Q: What chemical problem does this site pose?

A: The target, a CBS domain-containing protein, presents a mostly helical surface where aliphatic and aromatic side chains lie beside charged ones. A binder has to cover the greasy parts without stranding those charges away from water or a partner.

Q: Here is the target: MLNTKVKDFMQHKLPNITPDTEMTTAIAELQKFKLLGAPVFDSNKFLVGFISEQELLKPLMQSSYFCDGVVKVSQLMQTEVVTVNGDTNIIELAEQMRPGKPKNYPVVDGEKVIGMISRADILKALYDNYLACQTH

And here is the starting minibinder: GVNEEIEALEAEARSFAEKLKRGEAGYMTEEEKMDLRRAIIASFQGLYDRGVLTEDQFEKLLYYLIRIVRLLQ

In silico complex, binder last:
């Protein structure tokens, strides 16, 4: 029962965000996909960064970025990206989510990003496993 | 209010996790343990759906819930 894999509960639909994507477009894409963060891909679709609401909100509070020029994802993204394999047990991942560790993980199969997993996805996995199955 | 509701759930989850760890839940049947786990998950999901949890509150609740899940395996 607790052998549930990350790939079974991850978010599959991801925006196509690149280093050249404008900050305002990236914000709109995160909102559209209901993601707190997303991988950043190069032109060959390889993972080159990670961008989240945290990175994107700082320029908004410094309104000069909107007035003086275009801010690109490459200027804000994290380049050291922690990932998780889709075959990882979801409970084992949850145990590793400690203060100071990432709250959202790109999910990979080899070098390919196949989704995103968050702590909310883990809660939903537990809900589905123990309540939606009518374990009464 | 809402903060008291969140704190009560956290205290309940923490207490249950600690009783399970110490072997002090023998007064409960297995059904009662599973029912309490289910109730904690449902309450946690309900608070999350209402949008009232801070990131720190979510983290604490999830930590204790995962421990309960592991200890009842």
């Amino acid at each position: 029962m607790l052998n549930t894999k990350v790939k079974d509960f991850m978010q599959h639909k991801l925006p196509n965000i690149t280093p050249d994507t404008e900050m305002t477009t990236a914000i709109a894409e995160l909102q559209k996909f209901k993601l707190l963060g997303a991988p950043v891909f190069d032109s060959n679709k390889f993972l080159v960064g990670f961008i989240s609401e945290q990175e994107l909100l700082k320029p908004l509070m410094q309104s000069s970025y909107f007035c003086d020029g275009v801010v690109k994802v490459s200027q804000l993204m994290q380049t050291e990206v922690v990932t998780v394999n889709g075959d990882t047990n979801i409970i084992e991942l949850a145990e590793q989510m400690r203060p100071g560790k990432p709250k959202n993980y790109p999910v990979v199969d080899g070098e390919k990003v196949i989704g995103m997993i968050s702590r909310a996805d883990i809660l939903k996995a537990l809900y589905d496993n123990y309540l939606a199955c009518q374990t009464h | 209010g809402v903060n008291e509701e969140i704190e009560a759930l956290e205290a309940e989850a923490r207490s249950f996790a600690e009783k399970l760890k110490r072997g002090e839940a023998g007064y409960m049947t297995e059904e009662e343990k599973m029912d309490l786990r289910r109730a904690i998950i449902a309450s946690f999901q309900g608070l999350y759906d209402r949008g009232v949890l801070t990131e720190d509150q979510f983290e604490k609740l999830l930590y204790y819930l995962i421990r309960i899940v592991r200890l009842l395996q």

How do they meet?

A: Binder helix 2 lies against target L123, Y127, Y130 and L131, while helix 3 reaches target I91, A94, E95 and R119. All structures and binding effects here are computed, not measured, and may be mistaken. Each candidate carries swaps in the binder and is compared with the reference, the best design so far.

Q: True or false: F44Y+Y48R is predicted to bind less tightly than the start.

A: True, far less tightly. Both original helix 2 rings touch target L123, and binder Y48 also meets target A120. The candidate has no reliable pose, so it is only an inference that added polarity suits this nonpolar patch poorly.

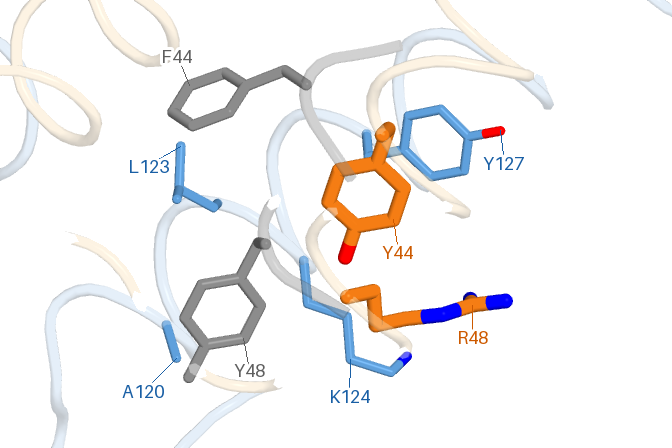
F44Y+Y48R near target A120, L123 and Y127, with old side chains gray, new ones orange and target residues blue. In every panel, a dashed line is a polar contact in that particular model; the description keeps to bonds found in a majority of the models.

Q: Does predicted binding survive F44L+F58V intact?

A: No, it weakens sharply. Both phenylalanines contact target L123, with binder F58 also reaching target R119 and A120. No convincing complex emerges; perhaps the smaller replacements, though greasy, leave space unfilled.

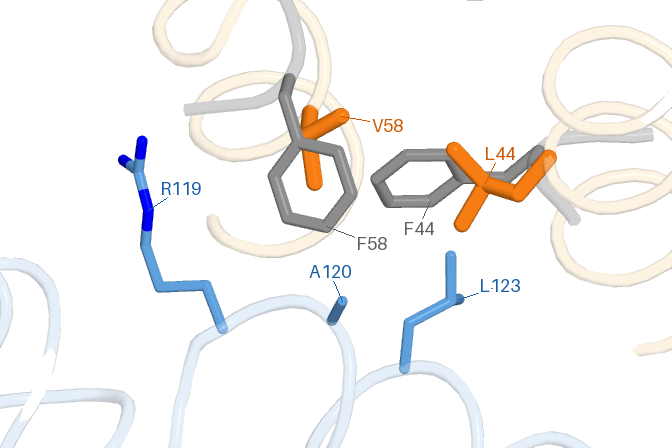
F44L+F58V overlaid on the reference pose, beside target R119, A120 and L123.

Q: Can E55Y+R70Y out-bind the reference in the predictions?

A: No, it falls far short. On helix 3, E55 forms a salt bridge with target K103, and R70 another with target E95. Neutral tyrosines can supply neither, which may explain why the binder's placement becomes uncertain.

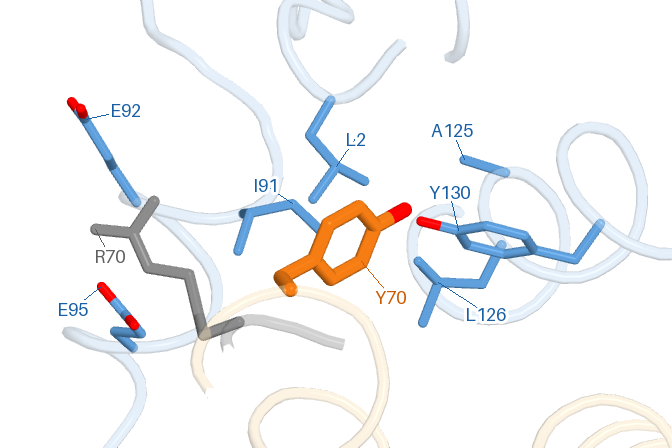
R70Y overlaid on the reference pose, near target I91, E92 and E95.

Q: Where does F58Y+V69F sort: stronger binder, weaker binder or no change?

A: A much weaker predicted binder. It adds a hydroxyl to the ring facing target L123 and enlarges the valine against target Y130. Crowding is plausible, but there is no trustworthy pose to confirm it.

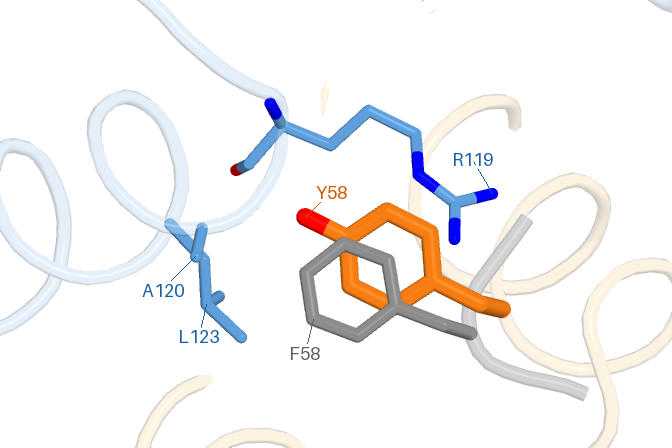
F58Y beside target R119, A120 and L123.

Q: True or false: F58Q+R70K loosens modelled binding.

A: True, greatly, and no clear docking remains. Glutamine removes the aromatic face that meets target R119, A120 and L123. Lysine keeps the charge that pairs with target E95, but has less reach. Either change could be responsible.

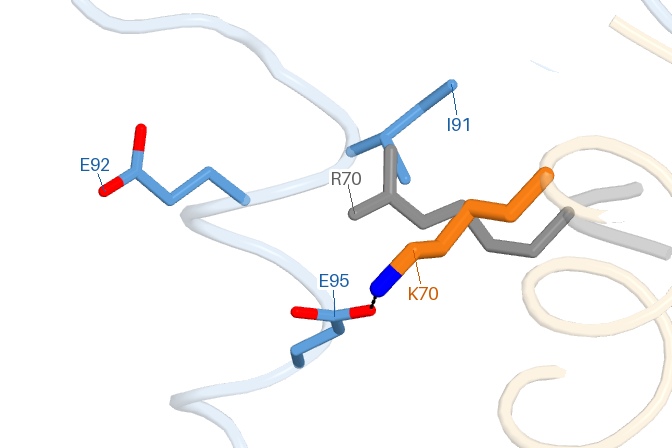
R70K beside target I91, E92 and E95.

Q: Does binding come through Q45V+R70L intact?

A: No, it is predicted to weaken. Valine keeps glutamine's contacts with target L123 and Y127. Leucine still touches target I91 and E95 but cannot form the salt bridge. Binder R67 pairs with E95 instead, while binder I41 loses target L126 and Y127, so the rearrangement apparently compensates only partly.

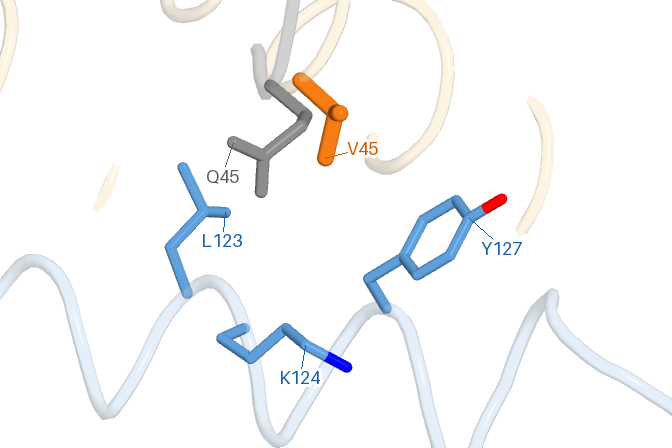
Q45V beside target L123, K124 and Y127.

Q: Can E55A+R70A beat the reference?

A: No, its computed binding is far weaker, with no dependable pose. Alanines give up the bridges to target K103 and E95. With both large and small neutral replacements faring badly, at least one of these charged side chains probably matters.

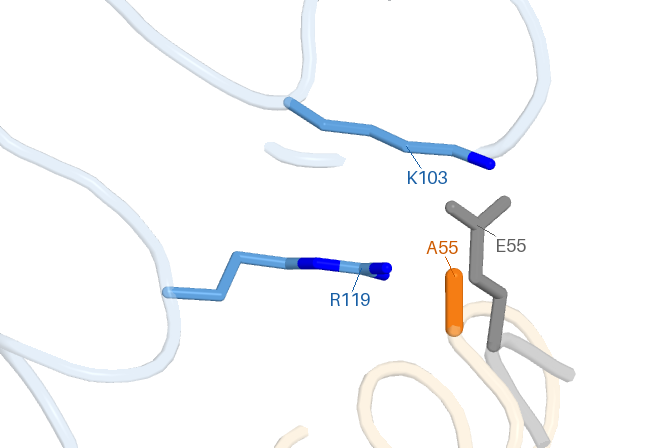
E55A overlaid on the reference pose, near target K103 and R119.

Q: Stronger, weaker or unchanged: which is expected for Q45V+I66Y?

A: Much weaker. Binder I66 rests against target A94, where a tyrosine may be too bulky. Q45V allows a defined pose alongside R70L but has none here, which casts suspicion on I66Y without isolating it.

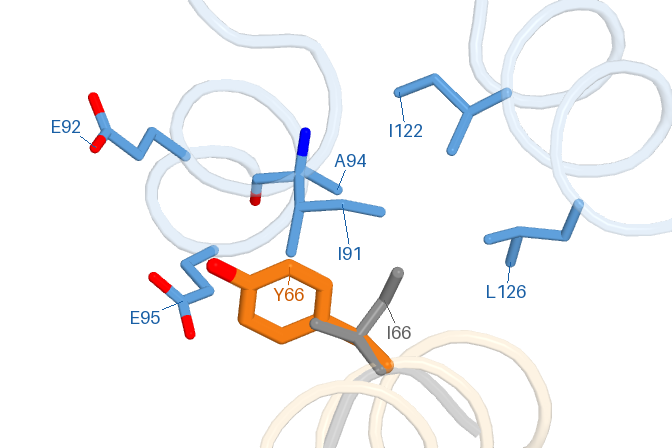
I66Y overlaid on the reference pose, near target I91, A94 and I122.

Q: True or false: L62I+I66V has lower predicted affinity than the reference.

A: True, far lower. Binder L62 meets target R119, a helical turn from the isoleucine on target A94. The swaps move a branch point and trim a carbon, which might loosen the fit, but the complex is too uncertain to say.

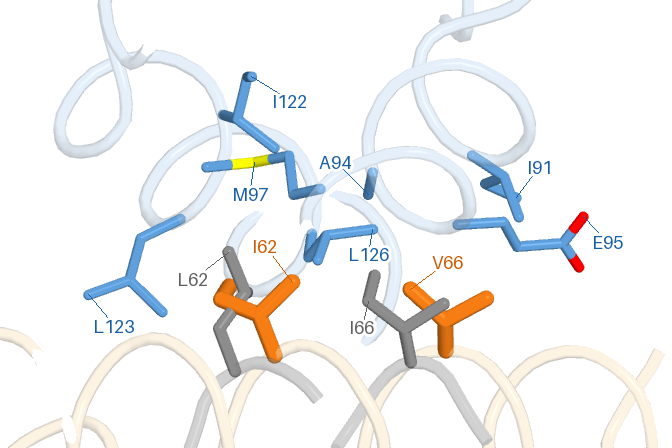
L62I+I66V near target A94, M97 and I122.

Q: Does modelled binding withstand E59Y+L65F?

A: No, it drops steeply. Binder E59 lies against target P99 in a loop, and binder L65 against target L126. The new rings may be hard to accommodate, though no credible pose shows where.

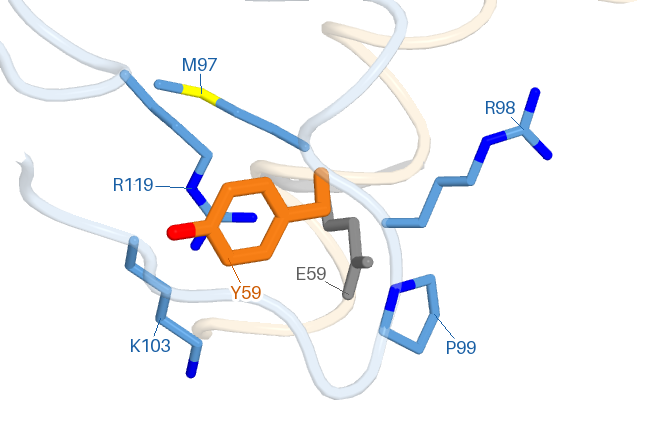
E59Y overlaid on the reference pose, near target M97, P99 and K103.

Q: Can E55V+E59W out-bind the reference?

A: No, it is predicted to fall short. The bridge to target K103 disappears and the binder sits differently, with valine on target K34 and L36. Tryptophan leaves target P99 for a patch including I27, L30 and L56, and hydrogen bonds to the backbone of target L35. These contacts belong to another pose, so they do not reinforce the original interface.

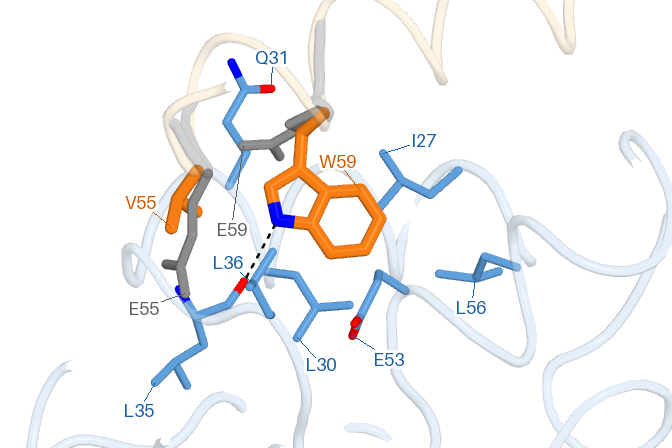
E55V+E59W near target I27, L30, L35 and L36, with the reference binder overlaid on the candidate's pose.

Q: Which bin takes Y48F+F58W: stronger, weaker or no change?

A: Weaker, by a wide predicted margin. Both original rings touch target A120 and L123. One loses its hydroxyl, the other grows, and the docking becomes unreliable. Simply staying aromatic seems insufficient.

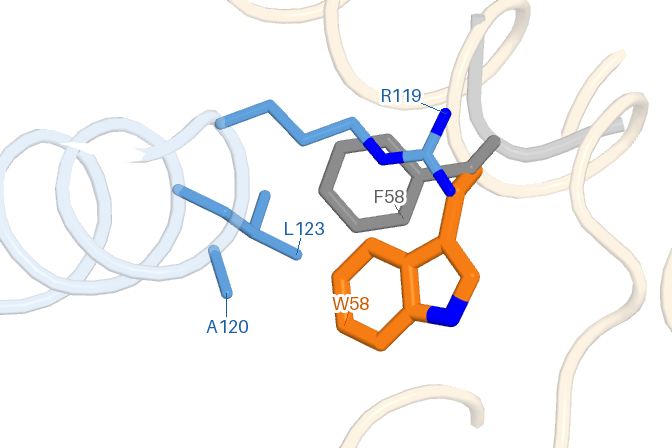
F58W beside target R119, A120 and L123.

Q: True or false: A42I+Q73E binds less tightly in the predictions.

A: False; it is predicted to bind more tightly. On helix 2, A42 only grazes target Y127 and L131, whereas isoleucine settles against L131. At the binder's tail, glutamine skims target L2, whereas glutamate contacts target M1. Binder R38 also gains a hydrogen bond to the backbone of target Y130, while binder I41 loses target L131. The larger nonpolar side chain may help, but neither swap is tested alone. Both carry forward into the new reference.

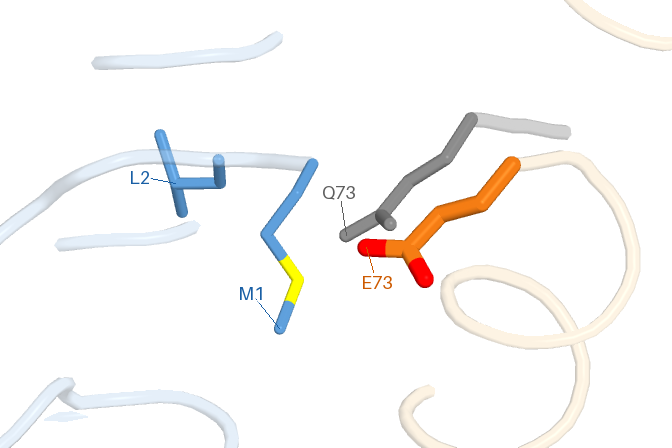
Q73E beside target M1 and L2.

Q: Does predicted binding survive R37L+L62F?

A: Yes, and it improves. Leucine keeps arginine's contact with target Y130, without the charge. Binder L62 touches only target R119, but phenylalanine also reaches A94, M97 and I122, plausibly filling a largely hydrophobic recess. Binder I41 regains target L131, and binder Y48 loses target L123. The gain belongs to the pair, and this candidate becomes the reference.

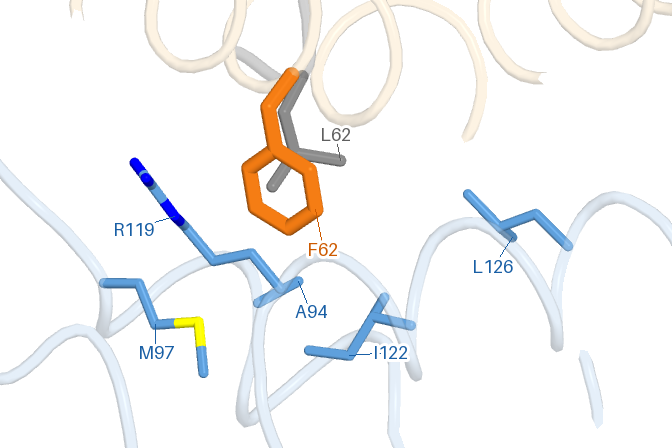
L62F among target A94, M97, R119 and I122.

Q: Can Y48V+I66M out-bind that reference?

A: No, its modelled binding falls far short. Valine gives up tyrosine's contact with target A120 and merely brushes L123. Methionine keeps target A94 and adds I91, while binder I41 loses target L131. The missing ring may cost more than the flexible methionine can return.

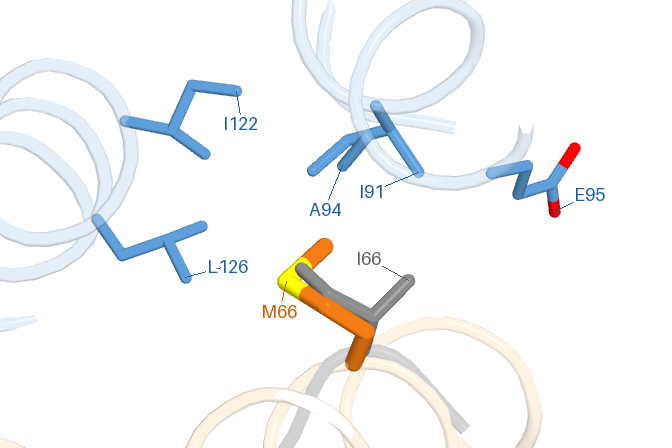
I66M near target I91, A94 and E95.

Q: How does L37M+R38T sort: stronger, weaker or no change?

A: Essentially no predicted change. Methionine still covers target Y130. Threonine trades arginine's backbone hydrogen bond and contact with target L131 for a contact with target Q134. Binder I42 gains target Y127 as binder I41 loses target L131. These exchanges may roughly cancel, and the reference stays.

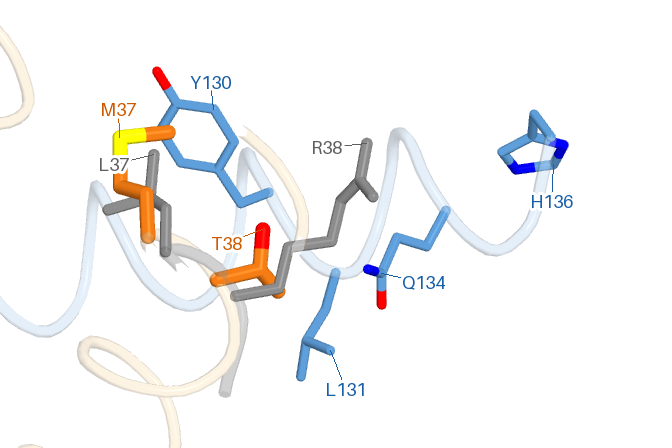
L37M+R38T near target Y130, L131 and Q134.

Q: Which design ranks best overall?

A: The one carrying R37L+A42I+L62F+Q73E, with a confidently modelled interface and far better predicted binding than the start.

Its sequence is: GVNEEIEALEAEARSFAEKLKRGEAGYMTEEEKMDLLRAIIISFQGLYDRGVLTEDQFEKLFYYLIRIVRLLE

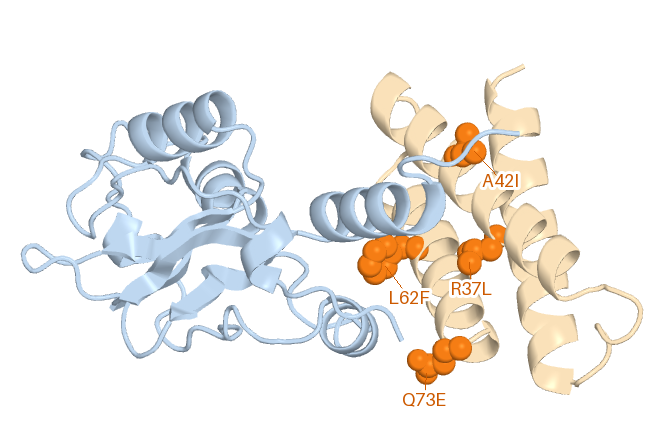
The final complex, with the target pale blue, the binder pale orange and side chains that differ from the start as orange spheres.

Q: What does this target want from a binder?

A: The predictions favor a closely fitted nonpolar face with charged partners at its edges. On binder helix 2, that means aliphatic L37, I41 and I42 around target Y130 and L131, aromatic F44 and Y48 on target L123 and A120, and Q45 alongside target Y127. Binder positions 37 and 38 appear to allow some variety.

On helix 3, they favor phenylalanines at 58 and 62 around target R119, and aliphatic L65, I66 and V69 against target L126, A94 and I91. Flanking these, acidic binder E55 pairs with target K103 and R119, and basic binder R70 with target E95.

Because the swaps come in pairs, rules for single positions remain inferences. Still, the predictions favor keeping both charges, and avoiding smaller or more polar residues at binder 44, 48 and 58, tryptophan at 58, and bulky rings at 65, 66 and 69.